# Substitutions in a nanobody against a Paenibacillus protein

The target is the endospore appendages core domain-containing protein from Paenibacillus, possibly a single domain of it.

Target sequence: MLASGRIFQRCGEAARIYYEAPDAPASAIVRIDNDTRCTMVVRIEQQRGRELGGTVEQGQQVSFAAPSLIRVKIECPGSSGICKGFYRIQLLR

Starting nanobody, with both chains numbered sequentially: QVQLQESGGGLVQAGGSLRLSCAASGNISSLLYVGWYRQAPGKEREFVAAIFDTGKINYADSVKGRFTISRDNAKNTVYLQMNSLKPEDTAVYYCASDAGDYWGQGTQVTVSS

Computed backbone of the complex, before any changes:
């Protein structure tokens, strides 16, 4: 099963939730595409294990393997502009 | 769980300097970034500076050349050295990171002419 959508927020805003598991956490591959100049800071909350995360620079696509995905949050520390891109969450069984 | 605490604000005359500290209660090297935002009365909160775990540093244009952000992992602290302060820099300064969605009390910086 695939969940996907646009990333769209102002640079400098507080982190925004783009995915939240509806019931139980799922094993998933999370891919983040950054189409903007602001660095994206991605946080992958898990029920079991440590939080995953990383930075996604302009033009990069980064994937995260999350065995027990609960939530995907993104913020874009920066002074101006629009932070935009795309997220894809491939749920595994 | 990493908690952040701001300090170092105060009253200073224009042209003066101040150094803000953002002390972490846990391992600061586990954070993807630590940054500073500020909010003046009646204005929107604005980005000031950030230092990322990669060592990359971003500054707002309004402070570039006057402010310097740095990180001391041994002390679990990020510093904001503010030089050539202007009355326009008067604001409450907030330390932020990827560790939470909450902004603390902040530290007041007041620059008199």
């Amino acid at each position: 099963m695939l969940a996907s959508g646009r990333i769209f927020q102002r640079c400098g805003e507080a982190a925004r939730i783009y995915y939240e598991a509806p019931d139980a956490p799922a094993s998933a591959i999370v891919r983040i595409d950054n189409d903007t100049r602001c660095t994206m800071v991605v946080r992958i909350e898990q029920q079991r294990g440590r939080e995953l995360g990383g930075t996604v620079e302009q033009g990069q696509q980064v994937s995260f393997a999350a065995p027990s995905l609960i939530r995907v949050k993104i913020e874009c520390p920066g002074s101006s502009g629009i932070c935009k891109g795309f997220y894809r969450i491939q749920l595994l069984r | 769980q990493v908690q952040l605490q701001e300090s170092g604000g105060g009253l200073v005359q224009a042209g003066g300097s101040l150094r803000l500290s953002c002390a972490a209660s846990g391992n600061i090297s586990s954070l993807l970034y630590v940054g500073w935002y500020r909010q003046a009365p009646g204005k929107e909160r604005e980005f000031v500076a950030a230092i990322f775990d990669t060592g990359k540093i971003n500054y707002a244009d309004s402070v570039k050349g006057r402010f310097t952000i740095s990180r001391d992992n041994a002390k679990n602290t990020v510093y904001l050295q503010m030089n050539s302060l202007k009355p326009e820099d008067t604001a409450v300064y907030y330390c932020a990171s990827d560790a939470g969605d909450y902004w603390g009390q902040g530290t007041q910086v007041t620059v008199s002419s």

Every structure and every effect on binding described here is a computed prediction, not a measurement.

## Y33H

Swap in Y33H and the nanobody is predicted to be a far weaker binder than the starting sequence, which stays the baseline. In CDR1, Tyr33 rests against the target's Val41, Glu75 and Pro77 and hydrogen-bonds to Glu75. With histidine, the nanobody cannot be placed reliably on the target. The smaller ring may be unable to supply both the packing and the hydrogen bond.

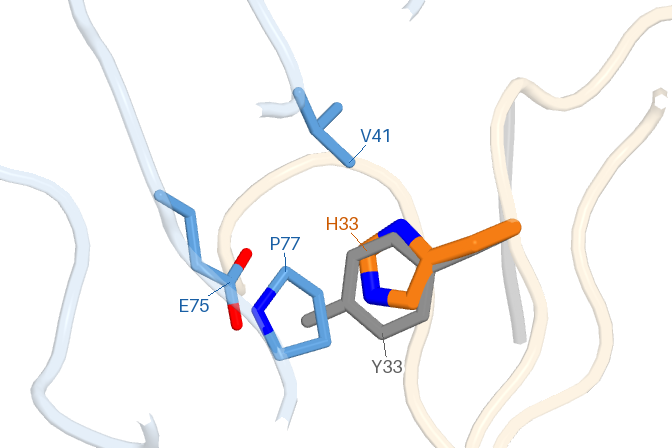
Y33H, with the old side chain in gray, the new one in orange, and target Val41, Glu75 and Pro77 in blue. In every panel, a dashed line is a polar contact in that particular model; the discussion ignores those that don't recur across predictions.

## S97Q

Variant S97Q behaves as an improved binder in the prediction. Ser97 in CDR3 only grazes target Glu75, whereas Gln97 makes a backbone hydrogen bond to target Arg43, replacing the one from binder Asp98. The binder's Leu32 now also meets Arg43, and its Ala99 backbone bonds to Glu75.

The loop seems to settle more favorably, although Asp98 ends up near the like charge of target Glu75. S97Q joins the baseline.

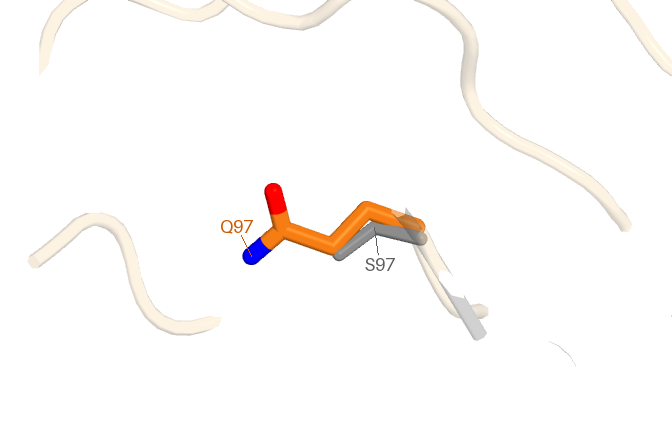
S97Q, with no target residue near enough to be drawn.

## D98E

The modelled interaction of the D98E variant gains strength over the baseline. Where the binder's Asp98 sits close to the negative target Glu75, Glu98 forms salt bridges with target Arg43 and Lys73 and lies against Ala15 and Arg43. One extra methylene probably lets the same charge reach positive partners.

Two hydrogen bonds also appear, from binder Asn58 to the backbone of target Pro77, and between the backbones of binder Ala99 and target Ala15. D98E is carried forward with S97Q.

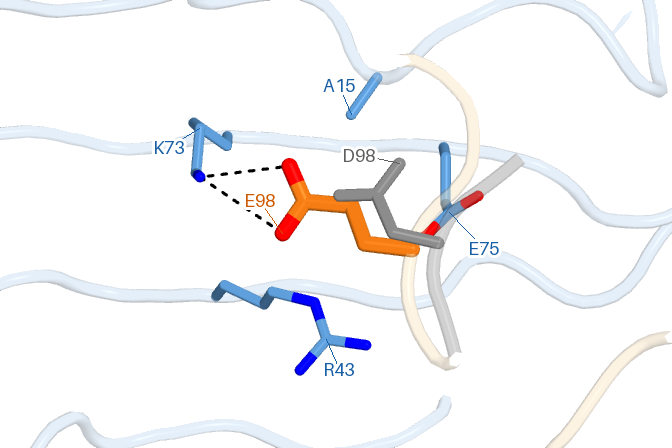
D98E with target Ala15, Arg43, Lys73 and Glu75.

## N58W

For the N58W variant, predicted affinity declines sharply, so the baseline keeps Asn58. This CDR2 residue hydrogen-bonds to the backbone of target Pro77, while tryptophan merely brushes Pro77 and Arg37. Binder Glu98 also loses its packing against target Arg43. The large ring apparently gives up a specific bond for very little new contact.

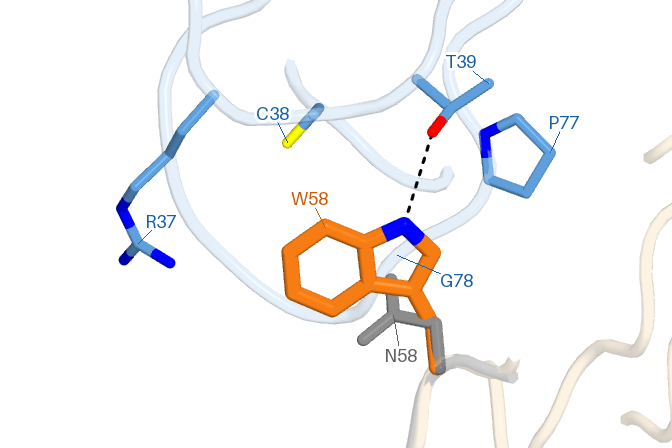
N58W with target Arg37, Thr39, Pro77 and Gly78.

## G100D

The G100D variant is expected to bind less strongly and is set aside. In CDR3, Asp100 presses against target Ala14, which glycine hardly reaches. However, binder Glu98 loses its packing with target Ala15 and Arg43 and its salt bridge to Arg43, and now lies near Glu75. The local gain seems to be outweighed by disturbing a neighbor.

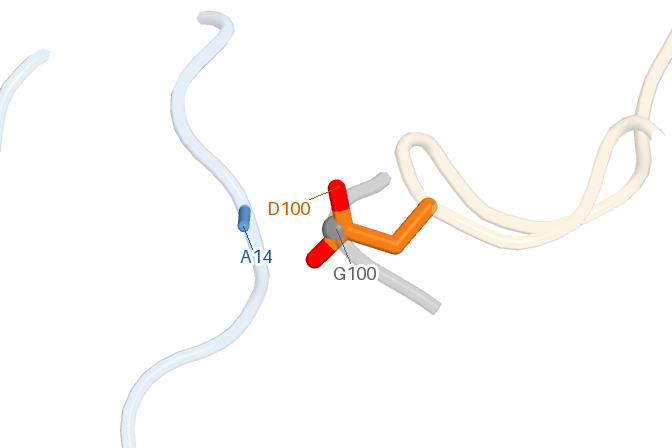
G100D beside target Ala14.

## Y59L

Swap in Y59L and the design is predicted to bind much like the baseline, which stays unchanged. Tyrosine and leucine at this CDR2 position both only skim target Ser79, so there is probably little to gain or lose.

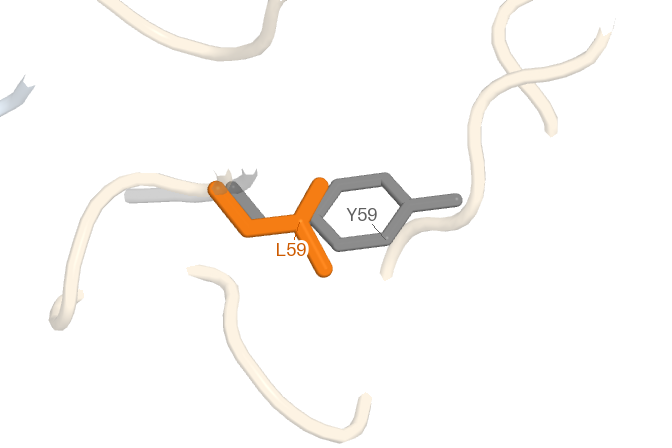
Y59L, with no target residue within drawing range.

## L32E

Variant L32E is modelled as a severely compromised binder and is dropped. Leu32 in CDR1 covers the target's Val41, Arg43, Gly53 and Gly54. Glutamate keeps Val41 and Gly54 and forms a salt bridge with Arg43, but its packing is less extensive. The new ion pair probably cannot repay the cost of putting a charge against a largely nonpolar patch.

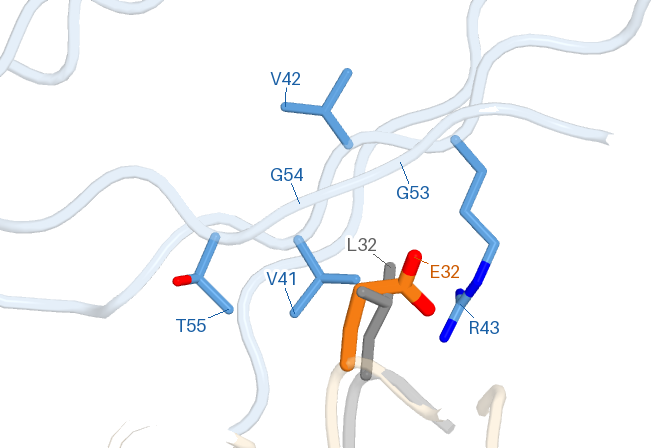
L32E with target Val41, Arg43, Gly53 and Gly54.

## Y33E

The computed interaction of the Y33E variant loses much of the baseline's strength, and Tyr33 stays. No dependable binding arrangement emerges. Glutamate removes the ring that lies on target Val41 and Pro77, and would likely repel Glu75, the tyrosine's hydrogen-bond partner.

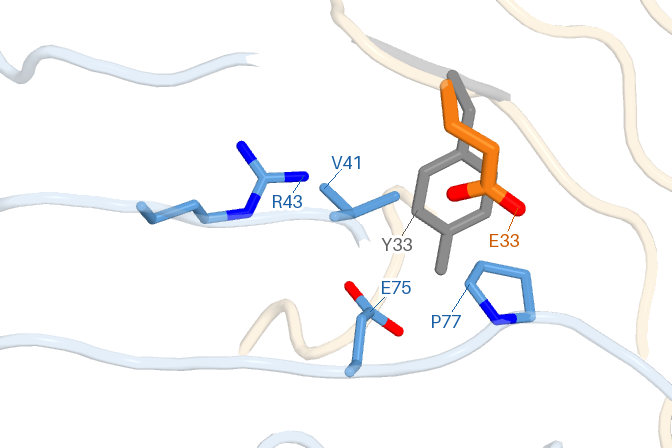
Y33E laid onto the earlier design's pose, with target Val41, Arg43, Glu75 and Pro77.

## L32P

For the L32P variant, predicted affinity falls steeply, and the baseline stands. Proline retains leucine's contacts with target Val41, Arg43 and Gly54, losing only Gly53, while binder Phe52 picks up target Thr55. These small changes do not explain so large a drop. Proline's restricted backbone may strain CDR1.

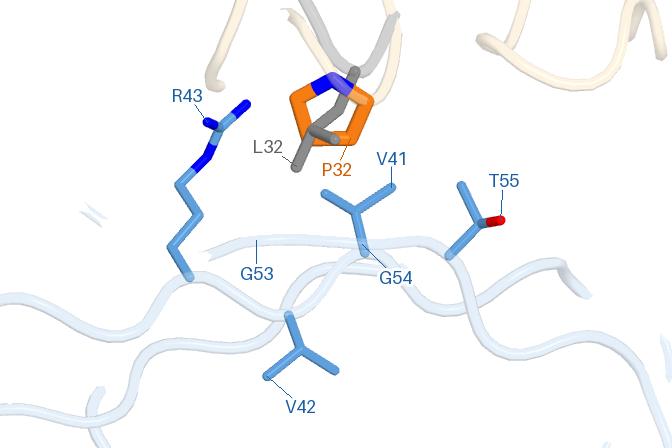
L32P with target Val41, Arg43, Gly53, Gly54 and Thr55.

## Y33R

The Y33R variant is expected to bind far less strongly and is not kept. Arginine might look like a partner for target Glu75, yet the design finds no convincing position on the target. A flexible, charged chain is probably a poor replacement for tyrosine's ring against target Val41 and Pro77.

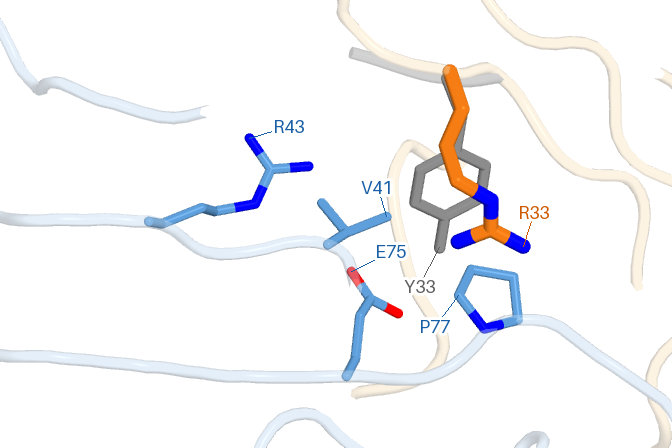
Y33R laid onto the earlier design's pose, with target Val41, Arg43, Glu75 and Pro77.

## A99N

Swap in A99N and the nanobody ends up a stronger predicted binder. Ala99 in CDR3 uses its backbone to hydrogen-bond with target Glu75 and the backbone of Ala15. Asparagine preserves both bonds, adds another to the backbone of target Gly12, and nestles against Ala14. The gain plausibly comes from adding side-chain contacts while the existing ones hold. A99N joins S97Q and D98E in the baseline.

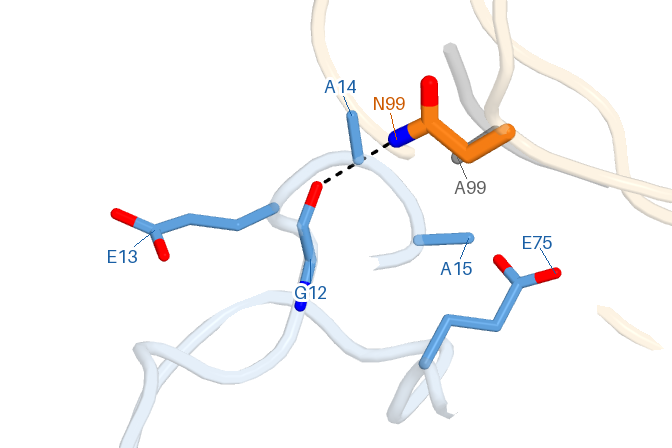
A99N with target Gly12, Glu13, Ala14, Ala15 and Glu75.

## Y33K

Variant Y33K behaves as a greatly weakened binder in the prediction and is discarded. It yields no trustworthy complex in place of tyrosine's contacts with target Val41, Glu75 and Pro77. Since histidine, glutamate and arginine fare similarly, the site appears to favor a large ring with a hydrogen-bonding tip over a charge of either sign.

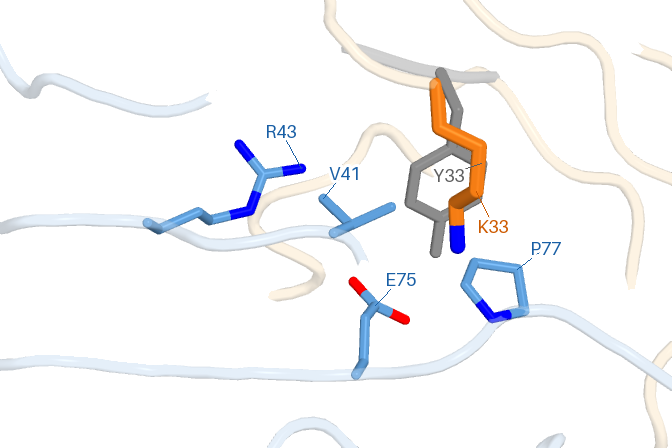
Y33K laid onto the earlier design's pose, with target Val41, Arg43, Glu75 and Pro77.

## D53S

The modelled interaction of the D53S variant keeps roughly the strength of the baseline, and the substitution is not adopted. Asp53 in CDR2 has only a glancing contact with target Thr55, and serine makes no consistent contact. This side chain seems to contribute little.

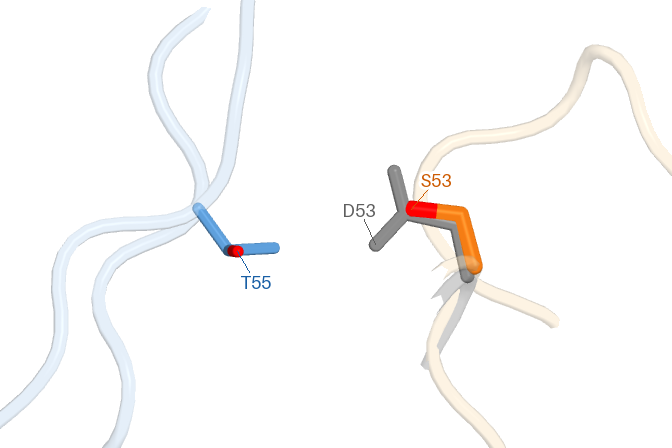
D53S beside target Thr55.

## L32S

For the L32S variant, computed affinity declines greatly, so Leu32 remains. The design's placement is too uncertain for contacts to be assigned. Small, polar serine presumably cannot cover target Val41, Arg43, Gly53 and Gly54. Like glutamate and proline, it lacks leucine's branched hydrophobic reach.

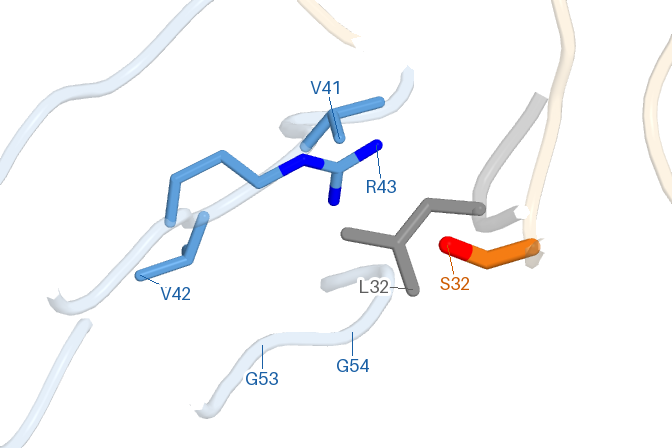
L32S with target Val41, Arg43, Gly53 and Gly54.

## A50V

The A50V variant is predicted to bind less strongly and is left behind. Either residue at this CDR2 position makes only slight contact with target Pro77. With valine, though, binder Phe47 loses its packing against that proline, and binder Asn58 loses its hydrogen bond to the proline's backbone. The added bulk may nudge these neighbors out of place.

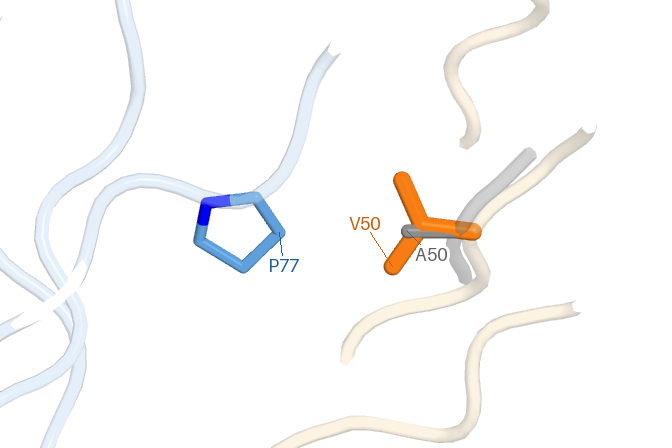
A50V beside target Pro77.

## F52W

Swap in F52W and the nanobody is expected to be a much weaker binder, so Phe52 is retained. This CDR2 ring sits against target Thr39, Val41 and Pro77. With tryptophan, no reliable complex is found, suggesting that the larger ring does not fit the space.

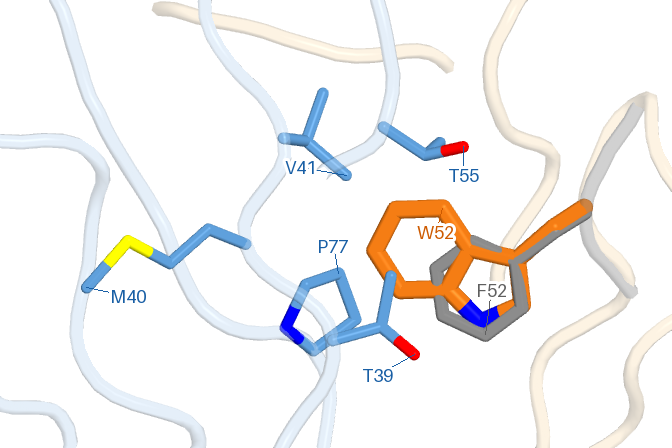
F52W laid onto the earlier design's pose, with target Thr39, Val41, Thr55 and Pro77.

## F52L

Variant F52L is predicted to be a heavily compromised binder, leaving the baseline as it is. Leucine keeps target Thr39 and gains Thr55, but loses Val41 and Pro77. Together with F52W, this suggests that hydrophobicity alone is not enough and that phenylalanine's size and flat shape matter.

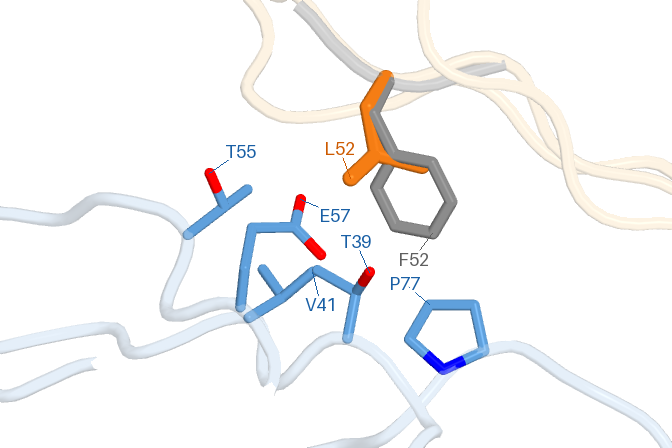
F52L with target Thr39, Val41, Thr55, Glu57 and Pro77.

## The final design: S97Q, D98E and A99N

The best design carries these three CDR3 substitutions. It is predicted to bind far better than the starting nanobody, with a confidently modelled interface.

Final sequence: QVQLQESGGGLVQAGGSLRLSCAASGNISSLLYVGWYRQAPGKEREFVAAIFDTGKINYADSVKGRFTISRDNAKNTVYLQMNSLKPEDTAVYYCAQENGDYWGQGTQVTVSS

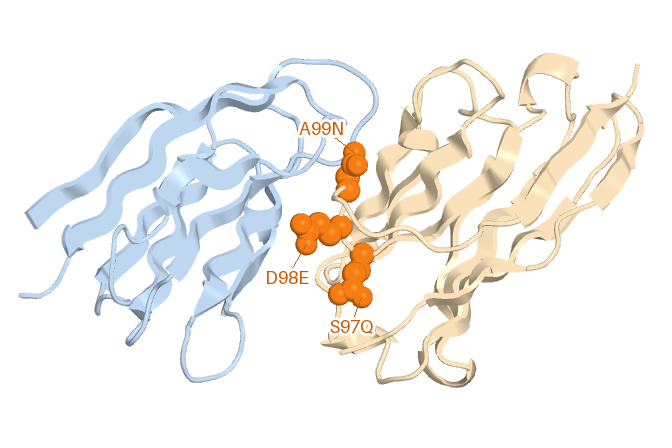
The final complex, with the target in pale blue, the binder in pale orange, and side chains that differ from the start as orange spheres.

## What this target wants from a binder

The predictions favor close packing around target Val41 and Pro77, supplied by the binder's branched, nonpolar Leu32 and the rings of Tyr33 and Phe52, with Tyr33 also bonding to target Glu75. Beside them, the small amide of binder Asn58 suits the backbone of Pro77. Binder Phe47 lies along target Pro77 to Ser79, and binder Lys56 pairs with target Thr39 and Glu57, though neither is tested by substitution.

In CDR3, the predictions favor polar residues with enough reach: glutamine at 97, glutamate at 98 to bridge target Arg43 and Lys73, and asparagine at 99 to engage target Gly12, Ala14 and Ala15.

They disfavor charged or smaller residues at binder positions 32 and 33, a resized side chain at 52, extra bulk at 50 or 58, and aspartate in place of Gly100. The substitutions tried at the peripheral positions 53 and 59 make little predicted difference.